How does a small helical protein grip a surface where greasy, flexible side chains lie among hydroxyl groups and exposed backbone, much of it in loops? It has to cover the nonpolar parts without stranding the polar ones. That is the problem posed here by a DUF2141 domain-containing protein from Alphaproteobacteria.

Target sequence: MRSRILTAAIVIAAGFAATSAQAQQGNTINVVVSGIKDNTGSIRCGLFNSADTFPKDDKRLMGVEAPIANGQATCTFTNVPAPGTYAVAYFKAAPGQTKMNTGFMGMPQDPYGFSRNATIGMGPPSFNSAAYAYNGGAVTFPATITYP

Starting minibinder: DEMNLEGYSEAELREMEREIPKMIRFFERLQREHPGPENAGEQRVLIRMLRRMMRLALERLRAL

Backbone model:
Amino acid sequence: MRSRILTAAIVIAAGFAATSAQAQQGNTINVVVSGIKDNTGSIRCGLFNSADTFPKDDKRLMGVEAPIANGQATCTFTNVPAPGTYAVAYFKAAPGQTKMNTGFMGMPQDPYGFSRNATIGMGPPSFNSAAYAYNGGAVTFPATITYP
Amino acid sequence: DEMNLEGYSEAELREMEREIPKMIRFFERLQREHPGPENAGEQRVLIRMLRRMMRLALERLRAL
């Protein structure tokens, strides 16, 4: 009797561990930002899941800061909550900088961009023009940075 | 013509003189780097608006 109970408990524990690893590996969006001219500072990325919030930094679903190496930075968003549409906004931040600098007529003053290389105009692009379909699992999207 | 610069100060007009050329060069560069039918229309309208704003700013500055 005692050996059967111990065997059942071990199987249950192994099942939970496998489930946790699978969930963590499966719900990830990676954005590889390229075209960065120097490795100073970092890339700050915001993930958005609606037109009402994109690209207002204080309304982002998730935020990450990625180090720059070899002209690239990878923003990794773990625990993406559901399949759906997601857009990303990013900028190159100086050390200690947490918000993009803007200048005349609200123009960004830091290098920046949006997912799908969405059209840059007087204001931000629409959410729909920047958004990817996300169907779960781990995905990697390319992005390029624009110098103003 | 929706653009009106009559209420702008000299300091604001001088800022337009400095900054609008930078914006035009930036959007012209984007048009060359990211050509496409959806980009061309929006950016053409934008650049045309910026050029008109610049011309009006220069006219106001000359009148000072």

All structures and binding effects described here are computed, not observed. The binder has 64 residues, so residues numbered above 100 always belong to the target.

Problem: In binder helix 1, E19 rests against target F104, and F26 against M107, I120, T146 and P148. How does E19H+F26M compare with the start?

Solution: It scores far below the start, which is kept. No reliable bound arrangement emerges, so contacts cannot show which mutation is responsible.

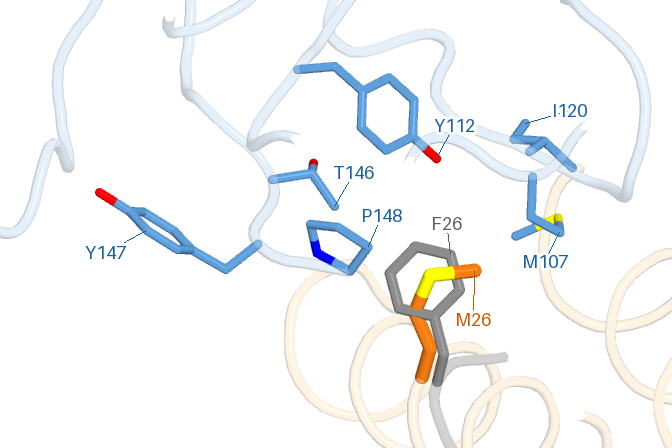
F26M beside target M107, Y112, I120 and P148, with the old side chain gray, the new one orange and target residues blue. Each close-up shows one of several predicted models, with close polar atoms joined by dashes; the discussion ignores those that don't recur across predictions.

Problem: M49, in helix 2, only grazes target M122. What does M49F do?

Solution: The mutant scores about level with the start and is not kept. F49 finds no lasting contact, suggesting that this position lies outside the main interface.

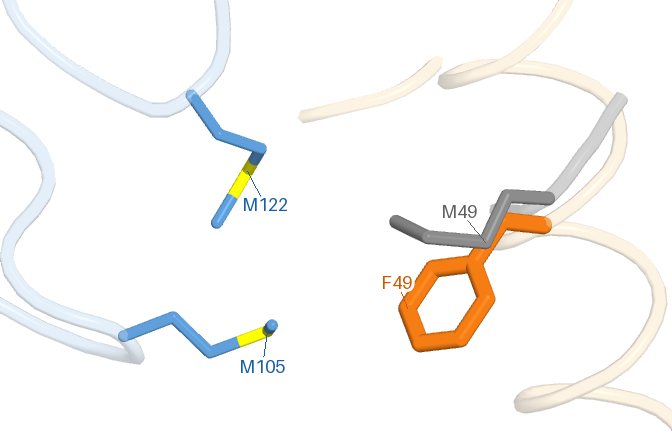
M49F with target M105 and M122.

Problem: In helix 1, L30 lies against target I120, while Q31 has no regular partner. How does L30M+Q31V fare?

Solution: Scoring above the start, it becomes the best design so far. M30 meets T146 instead, and V31 stays off the target. Binder M23, F27 and M53 lose touch with M122, G121 and M105, respectively. The contacts do not explain the gain, and neither mutation can claim it alone.

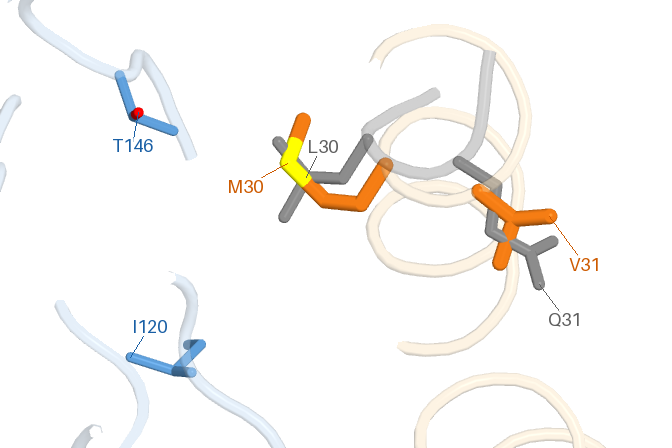
L30M+Q31V with target I120 and T146.

Problem: The ring of F27, in helix 1, covers target M107 and I120. What follows from F27S?

Solution: This mutant scores below the best design so far and is dropped. S27 makes no steady contact, and binder L46 loses G121. Serine is probably too small and polar for this greasy patch.

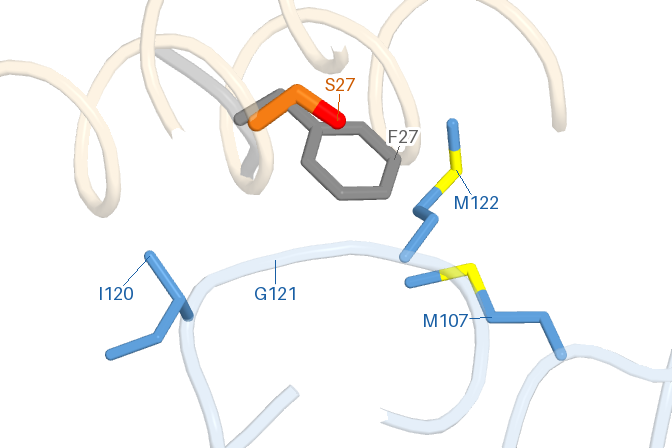
F27S with target M107, I120, G121 and M122.

Problem: E19 touches target F104, and Q43, in helix 2, hydrogen-bonds to the I120 backbone. Where does E19D+Q43F land?

Solution: It scores below the best design so far. D19 still touches F104 and bonds to its backbone, but F43 only brushes T119, I120 and G121. New contacts form elsewhere, including a bond from binder K22 to Q109, while F27 loses M107 and M30 loses T146. The missing Q43 bond may be the cost, though the pair leaves this uncertain.

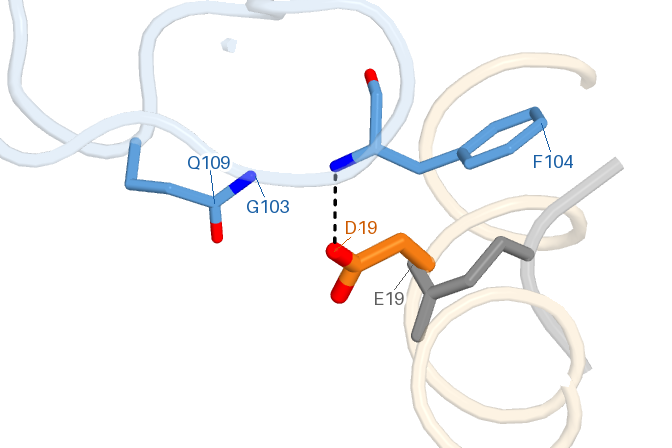
E19D with target G103, F104 and Q109.

Problem: F26 now sits among target M107, Y112, I120, T146 and P148. What is the effect of F26H?

Solution: The mutant scores above the best design so far and replaces it. H26 keeps M107, Y112 and P148 and adds a hydrogen bond to Y112. Histidine likely suits this spot because it offers both a flat ring for packing and a nitrogen for the tyrosine hydroxyl.

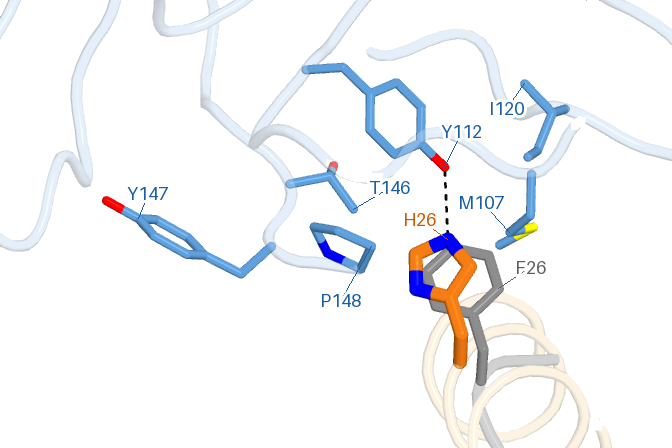
F26H with target M107, Y112, I120 and P148.

Problem: F27 contacts target M107, I120 and G121, and M53, in helix 2, contacts M105. How does F27L+M53Q do?

Solution: It scores far below the best design so far, with no dependable placement on the target. Losing the ring is a plausible cause, given F27S, but M53Q may contribute.

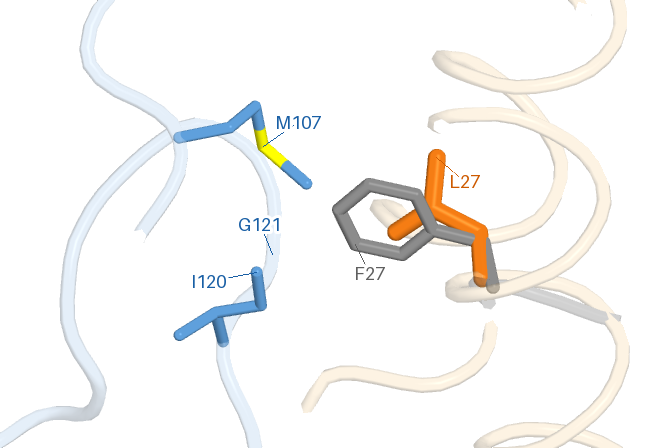
F27L with target M107, I120 and G121.

Problem: L46, in helix 2, leans on target M122. What happens with its isomer, in L46I?

Solution: The result is far below the best design so far. I46 touches G121 and M122, but F27 loses G121, and binder loop residues E38 and N39 lose their bonds to S126 and the T119 backbone. Branching nearer the main chain may shift how the binder sits.

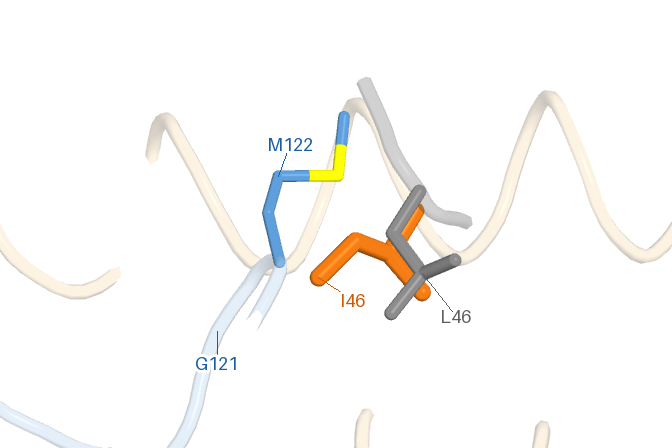
L46I with target G121 and M122.

Problem: E19 lies against target F104, while E42, in helix 2, hydrogen-bonds to the M122 backbone. What comes of shortening both, in E19D+E42N?

Solution: The pair scores far below the best design so far and yields no trustworthy complex. Shorter side chains may fail to reach their partners, although D19 does reach F104 in E19D+Q43F. Neither mutation is tested alone.

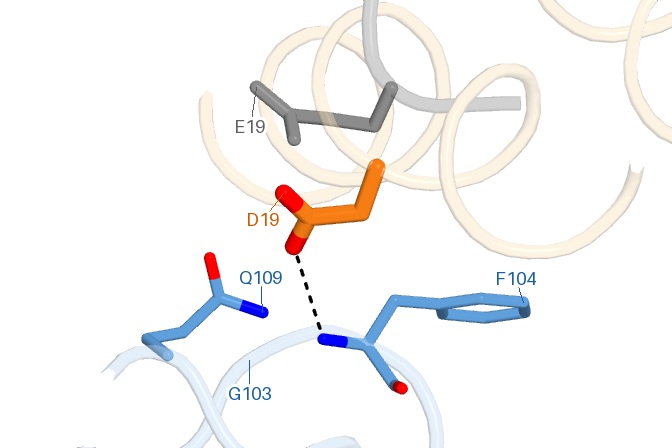
E19D with target G103, F104 and Q109.

Problem: L46 touches target M122, and M49 has no stable partner. How does L46N+M49L compare?

Solution: It scores far below the best design so far. N46 meets G121 and M122, L49 skims M122, and binder L50 gains contact with it. However, I20 leaves F104, and the loop bonds lost with L46I break again. Polar asparagine is probably a poor substitute for leucine beside methionine.

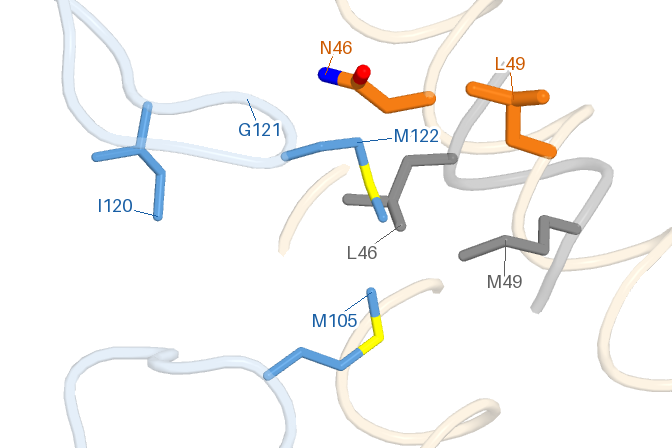
L46N+M49L with target M105, I120, G121 and M122.

Problem: M30 rests on target T119 and I120, and E38 hydrogen-bonds to S126. What does M30I+E38Q bring?

Solution: This pair scores below the best design so far. I30 keeps only T119, and Q38 disengages. F27 loses G121, N39 its bond to the T119 backbone, and V45 its contact with M122. A neutral amide may hold the serine hydroxyl less well than a carboxylate, but M30I could also matter.

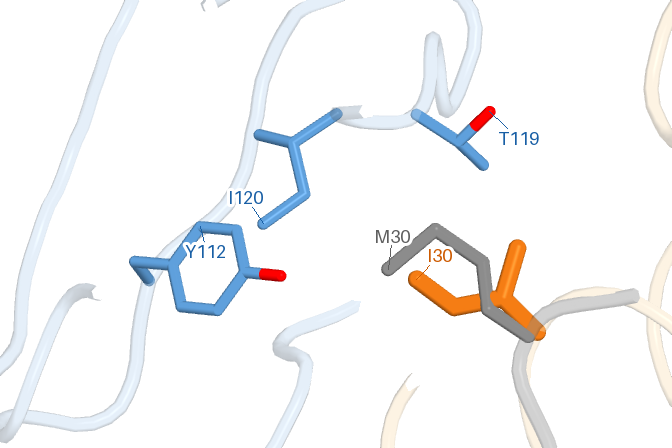
M30I with target Y112, T119 and I120.

Problem: M30 contacts target T119 and I120, while P37, in the binder loop, just reaches T119. How does M30L+P37A fare?

Solution: It scores above the best design so far, and both mutations are carried forward. L30 touches T119, A37 still only grazes it, and M53 loses M105. These contacts offer no clear explanation; removing proline might let the loop settle, but that mutation is not isolated.

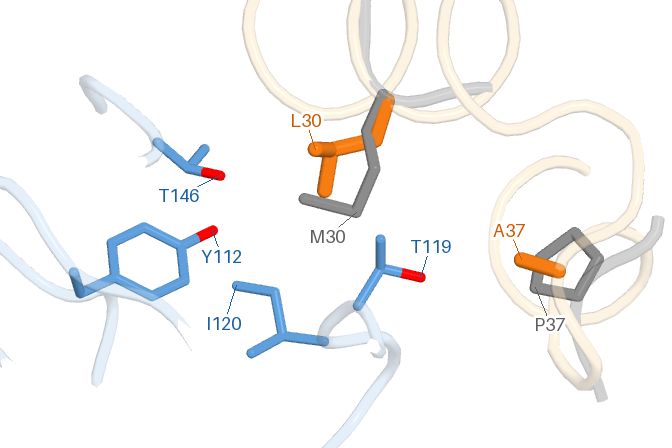
M30L+P37A with target Y112, T119, I120 and T146.

Problem: E38 bonds to target S126 and touches S129, while N39 bonds to the backbone and side chain of T119. What about E38V+N39Q?

Solution: The mutant scores below the best design so far. V38 has no lasting contact, and L30 loses T119. Q39 keeps the backbone bond and touches T119, but trades the side-chain bond for one to S129. Valine's side chain cannot hydrogen-bond, which likely contributes.

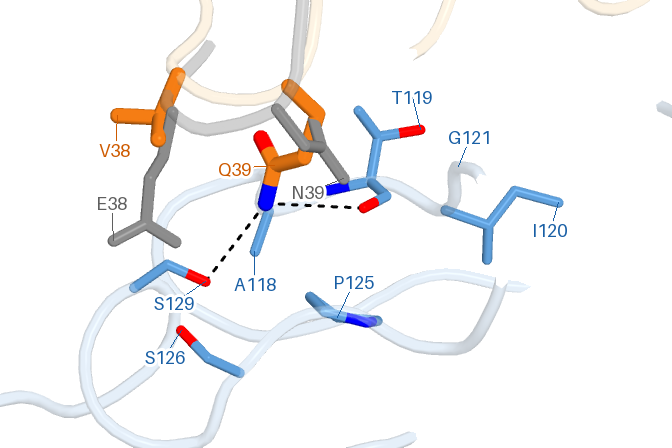
E38V+N39Q with target T119, S126 and S129.

Problem: M23, in helix 1, spans target F104, M105 and M107. H26 touches M107 and P148 and bonds to Y112. Where does M23L+H26F fall?

Solution: It scores below the best design so far. L23 misses M105, and L30 loses T119. F26 gains I120 and T146 but gives up M107 and the Y112 bond. This fits the earlier advantage of histidine, though leucine's shorter reach may add to the loss.

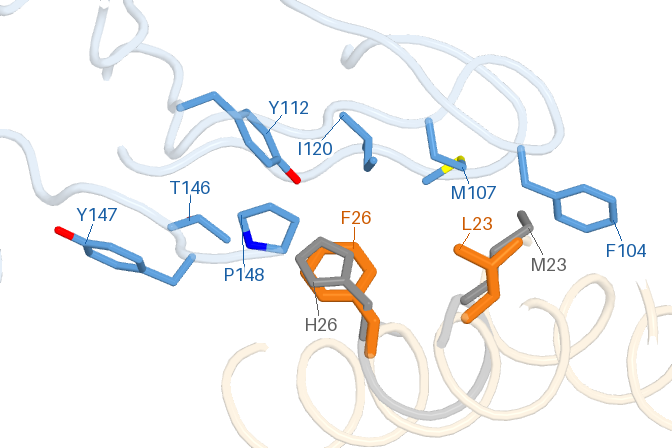
M23L+H26F with target F104, M107, Y112 and P148.

Problem: F27 lies over target M107, I120 and G121. What does F27A do?

Solution: Far below the best design so far is where it scores, and no convincing complex is predicted. A methyl group presumably cannot fill the space that the ring occupies.

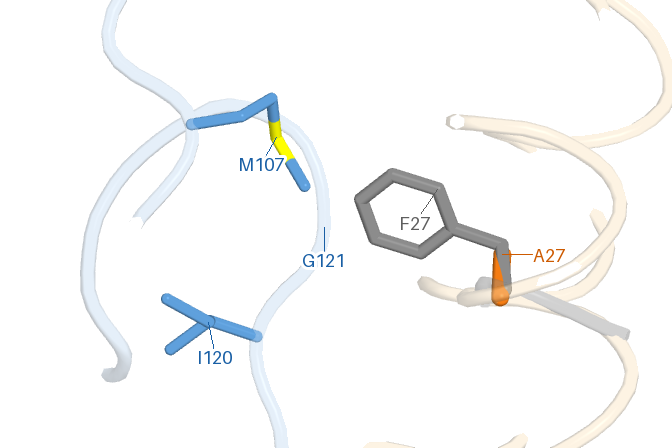
F27A with target M107, I120 and G121.

Problem: H26 bonds to target Y112 and touches M107 and P148, and L46 meets M122. How do the larger side chains of H26Y+L46F fare?

Solution: The mutant scores far below the best design so far. Y26 retains those contacts and adds T146, while F46 adds M105; L30 loses T119 and E38 loses S129. Extra bulk may displace the binder, and the sensitivity of position 46 makes L46F a suspect, without clearing H26Y.

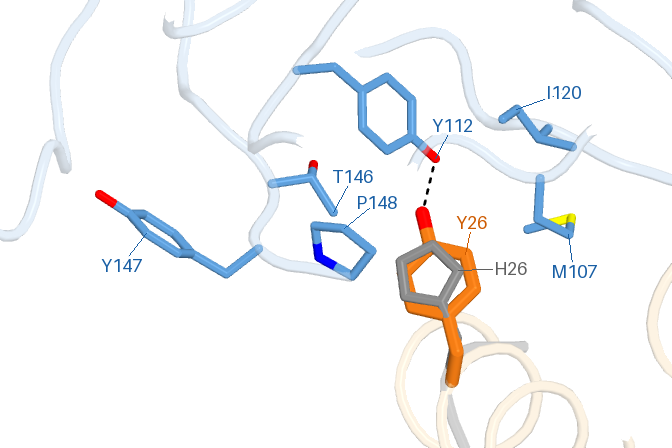
H26Y with target M107, Y112, T146 and P148.

The overall best design is the one produced by M30L+P37A. Because position 30 returns to leucine, its net change is F26H+Q31V+P37A. It scores far above the start, with a confidently predicted interface.

Final sequence: DEMNLEGYSEAELREMEREIPKMIRHFERLVREHPGAENAGEQRVLIRMLRRMMRLALERLRAL

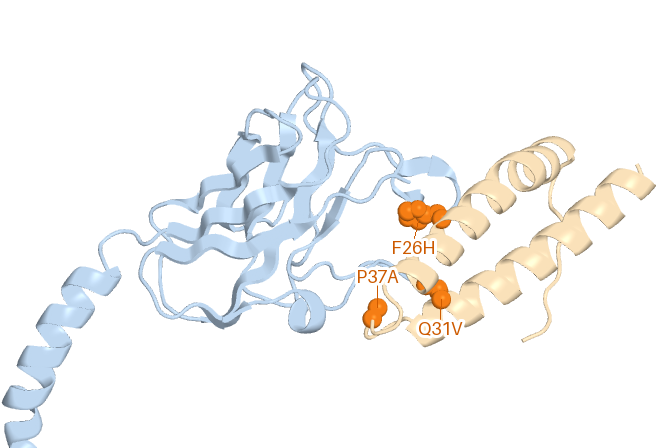
The final complex, with the target pale blue, the binder pale orange and side chains that differ from the start as orange spheres.

The predictions favor a nonpolar center bordered by hydrogen bonds. On binder helix 1, E15, M16, E19 and I20 surround target F104, and flexible M23 spans F104, M105 and M107. The clearest preferences there are phenylalanine at 27, over M107, I120 and G121, and histidine at 26, bonded to Y112. Farther along, R29 bonds to the Y147 backbone and L30 touches T119. On helix 2, V45 and L46 cover M122, with leucine strongly preferred to isoleucine at 46.

Evidence for the polar border comes from paired mutations and is less certain. It favors E38 for target S126, N39 for T119, and the long side chains of E42 and Q43 for the backbone at M122 and I120. V31 and A37 accompany gains without an established role. The predictions argue against shrinking F27, reshaping L46 or replacing these polar residues, even when a substitute makes new contacts of its own.